# Mutating an antibody against a Bradyrhizobium spike base protein

The target is a Bradyrhizobium spike base protein of the RCAP_Rcc01079 family, or possibly one domain of it.

Target sequence: MAPRPGAALRGDTTGIRSAAAVDISSTDATLTNITRGLYVGVSGNVVVQFSDDADSATVTLKNLVAGVWHPIQVQKIIKSGTTATDIVAGY

Starting antibody Fv, with heavy (HC) and light (LC) chains each numbered sequentially: VH: EVQLVESGGGLVQPGGSLRLSCAASGFSLGGQGMHWVRQAPGKGLEWVAYIAGFGVGTSYADSVKGRFTISADTSKNTAYLQMNSLRAEDTAVYYCARRSVGYDRDDDDLYALGLDYWGQGTLVTVSS VL: DIQMTQSPSSLSASVGDRVTITCRASQSTVIYVAWYQQKPGKAPKLLIYSTSRLESGVPSRFSGSRSGTDFTLTISSLQPEDFATYYCQQQYGMTLTFGQGTKVEIK

Modelled complex:
């Protein structure tokens, strides 16, 4: 069975080459590139879309662990429902 | 092949300083980060410090805060533990250990993978 | 602070016995635990991660489980090479906490 695109993100974070803070204090964040990873400084949920298309479904990534790079590939982080803070995107 | 090699242990007097090194090979520290864990003779494991990849976060056990500093040099693929104001209770074998994490989006679960690779340890003895 | 209270501190068992080691977390927020085996003079070795997942190369006689705040490592049929000290470990944020260890002695 071929994996669905973006469905099962198993791997490591060795491909991340740079990091940039994500600001969702006022609005959703549309990232300039698809991330290779996400880091959170405070544990919580992160609501994402895998496309910046307005019709794309949101997905809640539950219980991201603080202080850890997660191998998550997304293009948009949604303010509403996101409870994790100090979010950093890795590319 | 993943390897972690600690160095820099030795005998030091109370109040002294040592710097431990953890050289990594077979993977890049950039995205992985590094833990230090110590074990006093005949005692259990005690977590000491952590640095996240790209230096975006550090944390320390209460017993070492203000005395120990963790750092990393990604160009040398090496993590460091600077230990100052050493005390007799800091006597231990010091391990560095790698953590990785997996995420399975289909299950909406985050998997903590534990400390999957450990170095051989380096002995620090703090004694008059 | 999260504490991991591991029991027993030591046990003695025969080859073939079923051995059970328990760690109790002080807070219900702990849902993932790792288990390590350590032989004298060696670094710890990861056995179980994410409470119940077996690390590659670890024999299937090892298993992990959770009931509430109690986490259990089971060795279904103890072998001579299983003489070791076992540790549980949890992670909260950027900190780790180990149990105090359980020494398993083969009769």
């Amino acid at each position: 069975m071929a994996p669905r695109p973006g469905a099962a993100l198993r791997g490591d974070t060795t491909g991340i080459r740079s990091a940039a803070a994500v600001d969702i204090s006022s609005t959703d964040a549309t990232l300039t590139n698809i991330t290779r990873g996400l880091y959170v400084g405070v544990s919580g949920n992160v609501v994402v879309q895998f496309s910046d298309d307005a019709d794309s479904a949101t997905v809640t990534l539950k219980n991201l662990v603080a202080g850890v790079w997660h191998p998550i590939q997304v293009q948009k982080i949604i303010k509403s429902g996101t409870t994790a803070t100090d979010i950093v995107a890795g590319y | 092949e993943v390897q972690l090699v600690e160095s820099g242990g030795g005998l030091v007097q109370p109040g002294g300083s040592l710097r431990l090194s953890c050289a990594a090979s077979g993977f890049s520290l950039g995205g992985q980060g590094m833990h230090w864990v110590r074990q006093a003779p005949g005692k259990g494991l005690e977590w000491v410090a952590y640095i996240a990849g790209f230096g975006v976060g550090t944390s320390y056990a209460d017993s070492v805060k203000g005395r120990f500093t963790i750092s990393a040099d990604t160009s040398k693929n090496t993590a460091y533990l600077q230990m100052n104001s050493l005390r007799a209770e800091d006597t231990a074998v010091y391990y560095c250990a790698r953590r990785s994490v997996g995420y399975d989006r289909d299950d909406d679960d985050l998997y903590a993978l534990g400390l999957d690779y450990w170095g051989q340890g380096t002995l620090v003895t703090v004694s008059s | 602070d999260i504490q991991m209270t591991q029991s027993p501190s030591s046990l003695s068992a025969s080859v073939g016995d079923r051995v059970t080691i328990t760690c109790r977390a002080s807070q219900s927020t702990v849902i993932y635990v790792a288990w390590y085996q350590q032989k004298p003079g060696k670094a710890p070795k990861l056995l179980i991660y994410s409470t119940s997942r077996l690390e590659s190369g670890v024999p299937s006689r090892f298993s992990g489980s959770r009931s509430g705040t109690d986490f259990t490592l089971t060795i279904s049929s103890l072998q001579p090479e299983d003489f070791a000290t076992y540790y549980c470990q949890q992670q909260y944020g950027m900190t780790l906490t180990f149990g105090q260890g359980t020494k398993v002695e083969i009769k």

All structures and binding changes here are computational predictions, not experimental observations.

## The heavy-chain loops and CDR-L3

Problem: Trial 1 mutates HC arginine 99 to methionine and LC methionine 94 to alanine. The parent, meaning the best design so far, has no reliable docked position, so its contacts are unknown. Is this change favourable?

Solution: It is predicted to be neutral, and the starting design stays the parent.

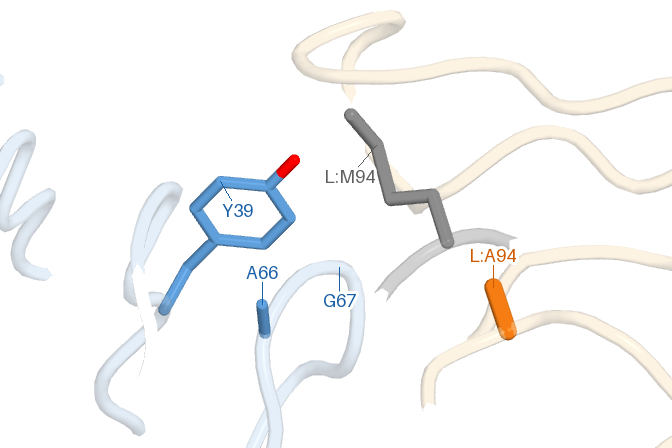
LC methionine 94 to alanine near target Tyr39, Ala66 and Gly67, with the old side chain gray, the new one orange and the target blue. Each close-up shows one of several predicted models, with close polar atoms joined by dashes; the text follows the consensus of the predictions, so the two can differ.

Problem: Does mutating HC arginine 105 to isoleucine and HC aspartate 106 to tyrosine leave binding intact?

Solution: Yes, predicted binding is essentially untouched. Removing both charges leaves the docking uncertain, and neither mutation is kept.

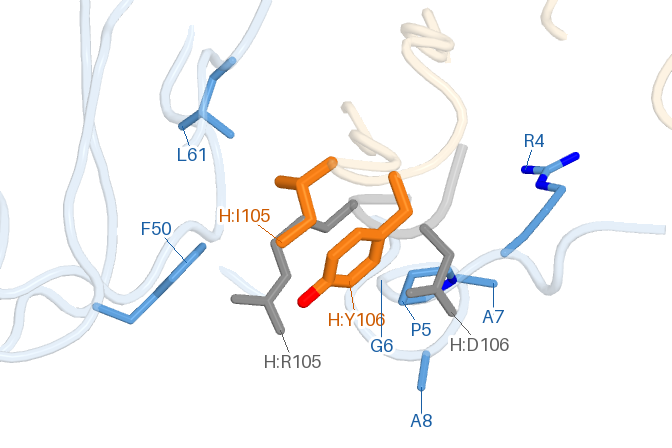
HC arginine 105 to isoleucine and aspartate 106 to tyrosine, with target Arg4, Pro5 and Phe50.

Problem: If the parent acquires HC glycine 53 to leucine and HC tyrosine 103 to glutamate, which way does binding move?

Solution: Downward, the model predicts, so the pair is dropped. There are no dependable contacts to explain why.

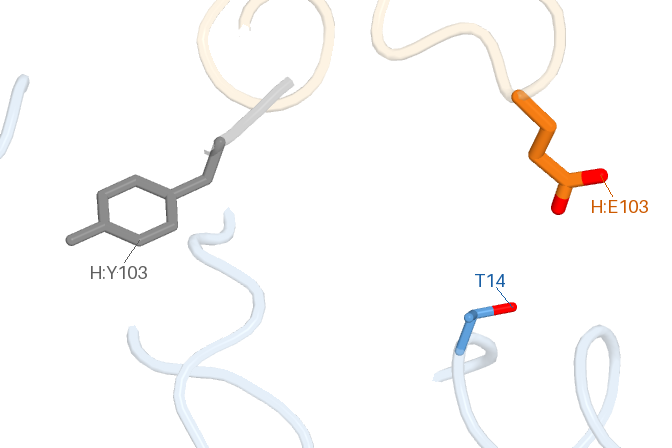
HC tyrosine 103 to glutamate near target Thr14, with the parent overlaid on the new pose.

Problem: True or false: HC arginine 105 to tyrosine with LC glycine 93 to serine makes a weaker binder.

Solution: False; computed binding barely shifts, and the parent stays.

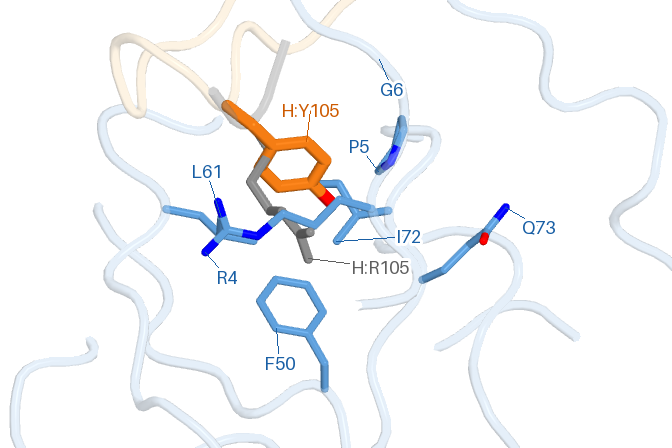
HC arginine 105 to tyrosine, with target Arg4, Phe50 and Ile72.

Problem: Is HC glycine 31 to glutamate with HC arginine 99 to glutamate a favourable change?

Solution: No, it is predicted to be unfavourable and is discarded. The loops become more negative, but with the docking unresolved, the cause is unclear.

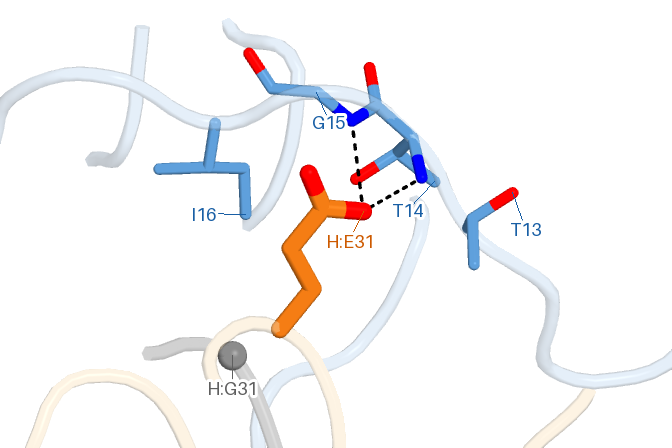
HC glycine 31 to glutamate, beside target Thr13 through Ile16.

Problem: Does HC tyrosine 103 to lysine, on its own, leave binding intact?

Solution: No, it impairs predicted binding, and tyrosine stays. Together with trial 3, this suggests the position prefers tyrosine's ring to either charge.

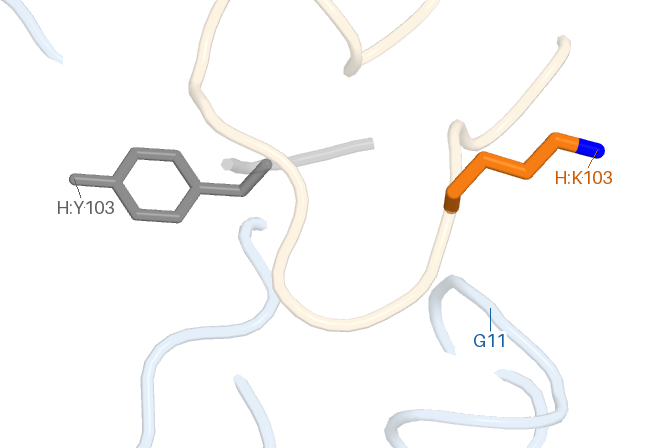
HC tyrosine 103 to lysine near target Gly11, with the parent overlaid on the new pose.

Problem: Suppose the parent acquires HC leucine 110 to phenylalanine, in CDR-H3. Where does binding go?

Solution: Sharply upward in the prediction, making this the new parent. The antibody now docks convincingly. HC Phe110 nestles against target Leu61, Leu64, His70 and Ile72, and its backbone hydrogen-bonds to that of target Lys62. The broad, flat ring probably fills this mostly hydrophobic patch better than leucine's branched side chain.

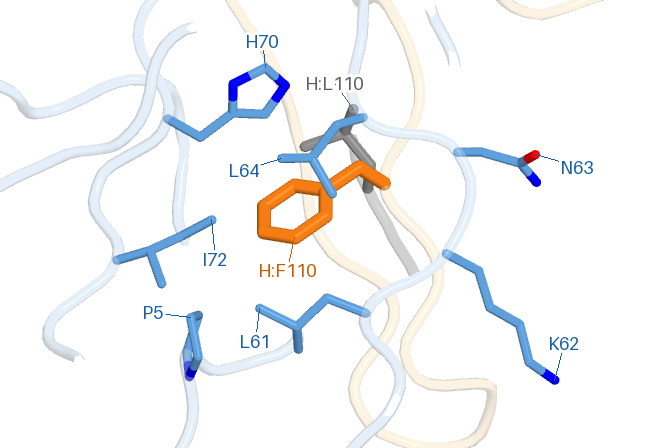
HC leucine 110 to phenylalanine, among target Leu61, Leu64, His70 and Ile72.

Problem: Trial 8 mutates HC aspartate 108 to asparagine and HC aspartate 109 to glutamate. HC Asp108 forms a salt bridge with target Arg4 and pairs backbones with target Lys62. HC Asp109 rests on that lysine and hydrogen-bonds to target Asn63. True or false: binding weakens.

Solution: False, predicted binding strengthens, and both mutations carry forward. HC Asn108 keeps the backbone bond but loses the salt bridge. HC Glu109 lies against target Lys62 and Asn63 without the old hydrogen bond, while HC Phe110 gains a backbone hydrogen bond to that asparagine. A closer fit along this stretch may outweigh the lost charge pair.

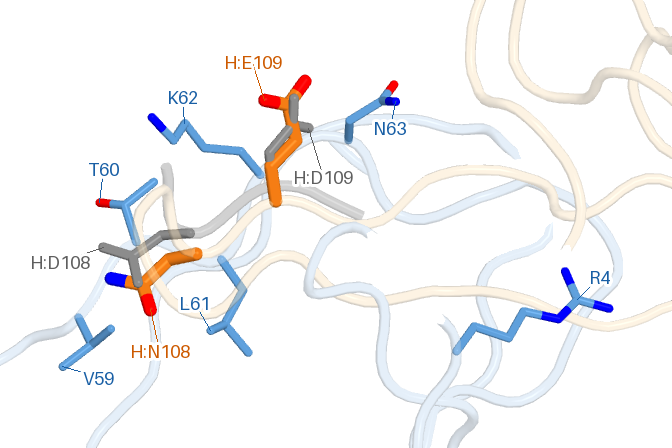
HC aspartate 108 to asparagine and aspartate 109 to glutamate, with target Arg4, Lys62 and Asn63.

## CDR-H1 and CDR-H2 around target Trp69

Problem: Trial 9 mutates HC glutamine 32 to tyrosine and HC alanine 52 to leucine. The glutamine only grazes target Thr13, and the alanine brushes target Tyr39 and Gly67. Is the change favourable?

Solution: Yes, the model favours it, and it becomes the parent. HC Leu52 presses against target Tyr39, Val68 and Trp69, while HC Tyr32 skims target Asp12 through Thr14 and Trp69. That tryptophan gains HC Val56 as a partner but loses its contact with HC Phe54 and a hydrogen bond with HC Gly53. LC Met94 also reaches target Tyr39. Leucine plausibly covers hydrophobic surface that alanine cannot, though neither mutation is tested alone.

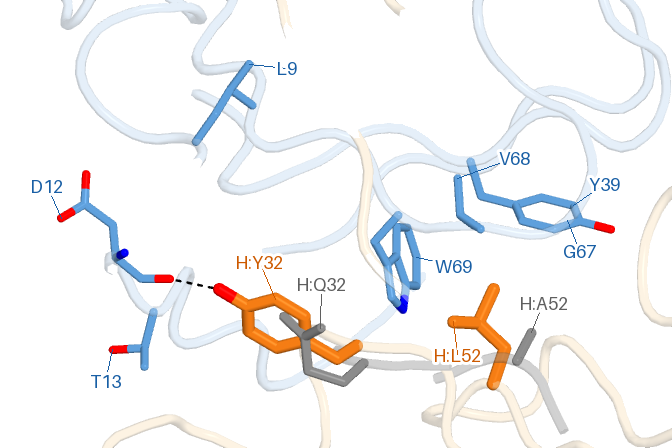
HC alanine 52 to leucine and glutamine 32 to tyrosine, with target Thr13, Tyr39, Val68 and Trp69.

Problem: Trial 10 mutates HC tyrosine 32 to histidine and HC glycine 53 to lysine. Both old residues lightly touch target Trp69. Does binding stay intact?

Solution: No, predicted binding falls steeply and the docking becomes unreliable, so the parent stays. Both trials replacing HC Gly53 fare poorly, hinting at little room for a side chain, but each includes another mutation.

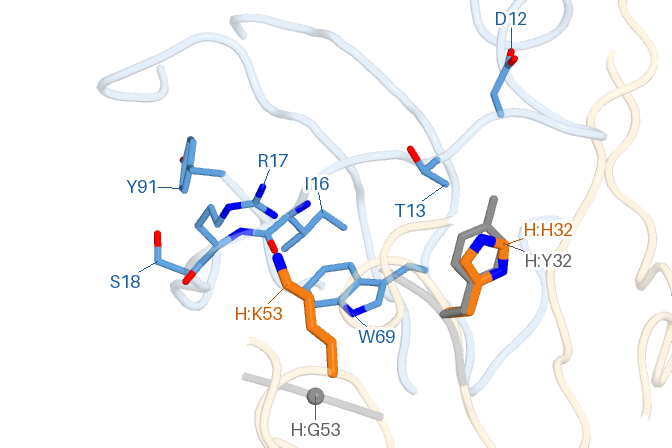
HC glycine 53 to lysine and tyrosine 32 to histidine, overlaid on the parent's pose near target Thr13, Ile16 and Trp69.

## The aromatic side chains of CDR-H3

Problem: Trial 11 mutates HC serine 28 to glycine and HC phenylalanine 110 to tryptophan. The serine has no consistent contact, while the phenylalanine sits against target Leu9, Leu61, Leu64, His70 and Ile72. Which way does binding move?

Solution: Far downward, the model predicts, and neither is kept. HC Trp110 retains the backbone bonds and reaches target Pro71, but loses target Leu9 and Leu61. HC Asp107 loses its backbone hydrogen bond to target Lys62, although HC Gly28 gains one to target Thr14. The double ring may be too bulky to sit as phenylalanine does, and glycine's flexibility could also contribute.

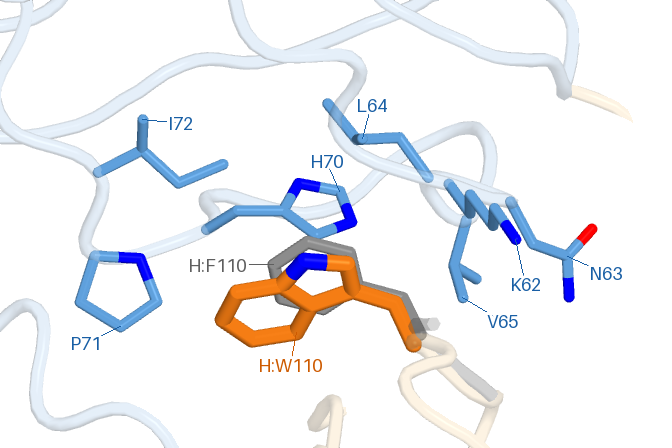
HC phenylalanine 110 to tryptophan, with target Leu64, His70, Pro71 and Ile72.

Problem: Trial 12 mutates HC tyrosine 103 to tryptophan and LC glycine 93 to tyrosine. HC Tyr103 lies on target Pro5, Gly6 and Leu9, and LC Gly93 grazes target Ala66 and Gly67. True or false: binding weakens.

Solution: True, it is predicted to be much weaker, and the parent stands. HC Trp103 moves to target Pro71 and Ile72, while LC Tyr93 finds no steady partner. New contacts form with target Leu61 and Gly41, but HC Tyr50 loses its hydrogen bond to target Gly67, and HC Glu109 leaves target Asn63. The added bulk seems to disturb the surrounding fit.

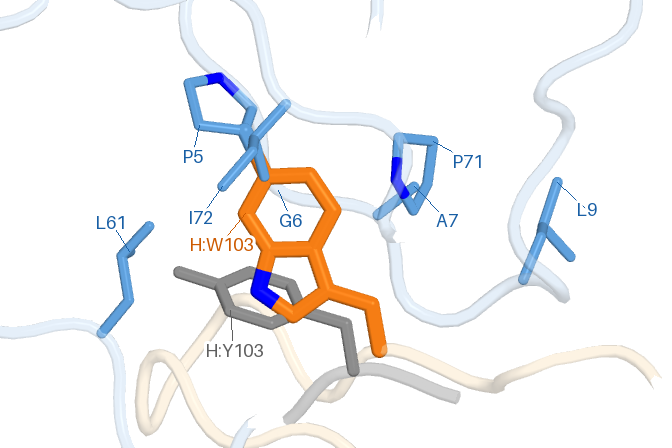
HC tyrosine 103 to tryptophan, with target Pro5, Leu9, Pro71 and Ile72.

Problem: Trial 13 mutates HC leucine 52 to tyrosine and HC tyrosine 103 to aspartate. HC Leu52 contacts target Tyr39, Val68 and Trp69, and HC Tyr103 covers target Pro5, Gly6 and Leu9. Is this favourable?

Solution: No, the prediction is strongly unfavourable, with no trustworthy docking, and the pair is dropped. A charge at HC position 103 again accompanies a loss, perhaps because it replaces a nonpolar contact. Crowding at HC position 52 is also possible.

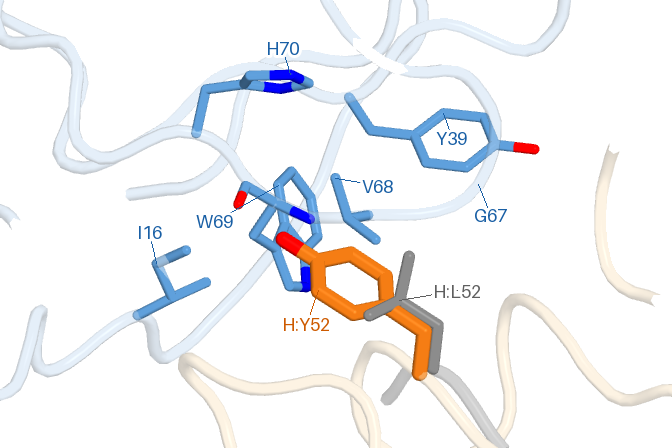
HC leucine 52 to tyrosine, overlaid on the parent's pose near target Tyr39, Val68 and Trp69.

## CDR-H1 and the base of CDR-H3

Problem: Trial 14 mutates HC glycine 31 to aspartate and HC arginine 99 to tyrosine. The glycine just reaches target Trp69, and the arginine leans on target Val68. Does binding stay intact?

Solution: Yes, and predicted binding improves, so both are kept. The pose shifts. HC Asp31 meets target Gly15, forms a salt bridge with target Arg36 and hydrogen-bonds to the backbone of target Ile16. HC Tyr99 stays on target Val68, and HC Tyr103 gains target Leu61. HC Val56 and Leu113 lose contact with target Tyr39 and Arg10, respectively.

The charge pair and an uncharged ring beside valine may both help. An acid at HC position 31 is no guarantee, however: trial 5 uses glutamate there, with a different parent and partner mutation, and fares worse.

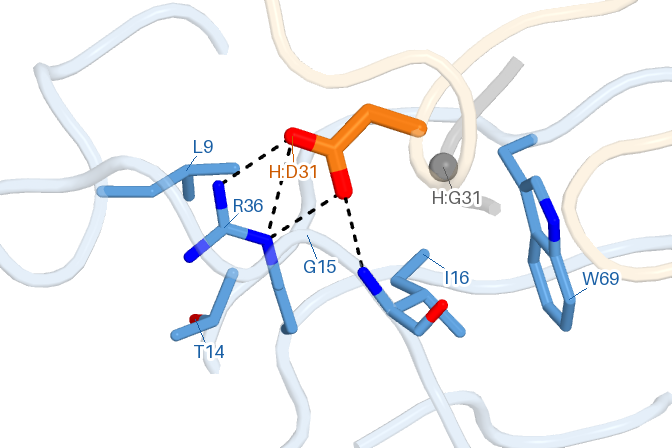
HC glycine 31 to aspartate, with target Gly15, Ile16 and Arg36.

Problem: Suppose the parent acquires HC tyrosine 99 to glutamine and HC tyrosine 111 to serine. The first ring rests on target Val68, and the second brushes target Val65. Where does binding go?

Solution: Downward in the model, so both tyrosines stay. The replacements keep the same partners, and HC Val101 even gains target Val68, so the contacts do not explain the decline.

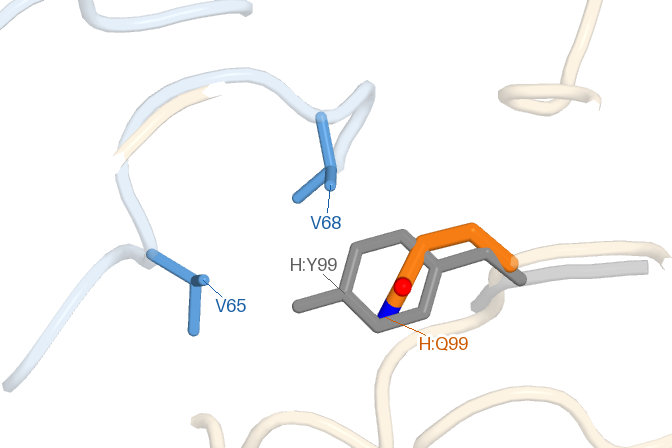
HC tyrosine 99 to glutamine, with target Val65 and Val68.

Problem: Trial 16 mutates HC glycine 30 to aspartate and HC alanine 112 to serine. The glycine makes a backbone hydrogen bond to target Trp69, and the alanine sits against target Val65. True or false: binding weakens.

Solution: True, predicted binding is far weaker, and neither is kept. HC Asp30 preserves the backbone bond, but neighbouring HC Asp31 loses target Gly15 and Arg36, salt bridge included. HC Ser112 only grazes target Val65. The extra acid may unsettle CDR-H1, while a polar hydroxyl probably suits valine poorly.

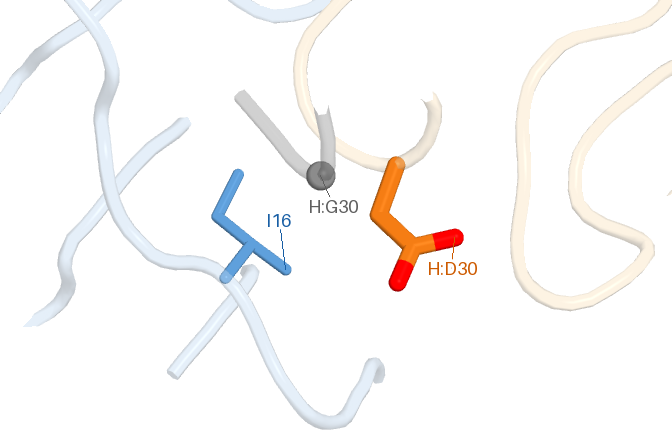
HC glycine 30 to aspartate, beside target Ile16.

## The whole interface

The best design comes from trial 14 and is predicted to bind far better than the start. Its mutations are all on HC: glycine 31 to aspartate, glutamine 32 to tyrosine, alanine 52 to leucine, arginine 99 to tyrosine, aspartate 108 to asparagine, aspartate 109 to glutamate and leucine 110 to phenylalanine.

Final design: VH: EVQLVESGGGLVQPGGSLRLSCAASGFSLGDYGMHWVRQAPGKGLEWVAYILGFGVGTSYADSVKGRFTISADTSKNTAYLQMNSLRAEDTAVYYCARYSVGYDRDDNEFYALGLDYWGQGTLVTVSS VL: DIQMTQSPSSLSASVGDRVTITCRASQSTVIYVAWYQQKPGKAPKLLIYSTSRLESGVPSRFSGSRSGTDFTLTISSLQPEDFATYYCQQQYGMTLTFGQGTKVEIK

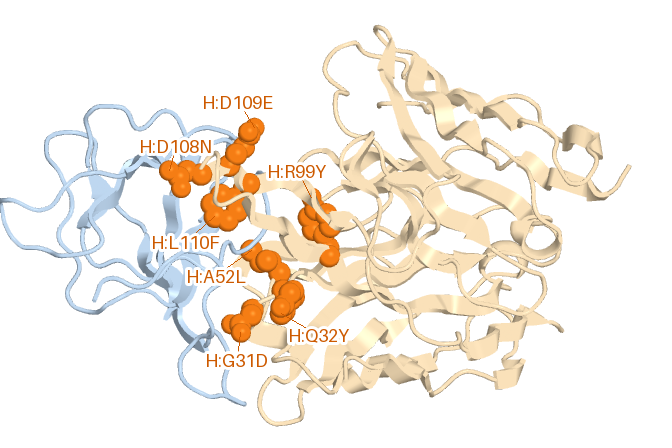
The final complex, with the target pale blue, the antibody pale orange and side chains that differ from the start as orange spheres.

Above all, the predictions favour phenylalanine at HC position 110, against target Leu61, Leu64, His70 and Ile72, the only gain traced to a single mutation. Backbone hydrogen bonds to target Lys62 and Asn63 hold the surrounding loop. They also favour tyrosine at HC position 103, beside target Pro5 and Leu61.

Paired mutations point to a medium hydrophobic side chain at HC position 52 for target Tyr39, Val68 and Trp69, and a ring at HC position 99 for target Val68. They likewise suggest a small nonpolar residue at HC position 112 for target Val65, and a short acid at HC position 31 for target Arg36.

The predictions disfavour charge at HC position 103. Less certainly, they argue against tryptophan at HC positions 103 and 110, and against replacing HC Gly30 or Gly53. This target appears to reward hydrophobic side chains sized to each patch, with charge placed where it has a partner.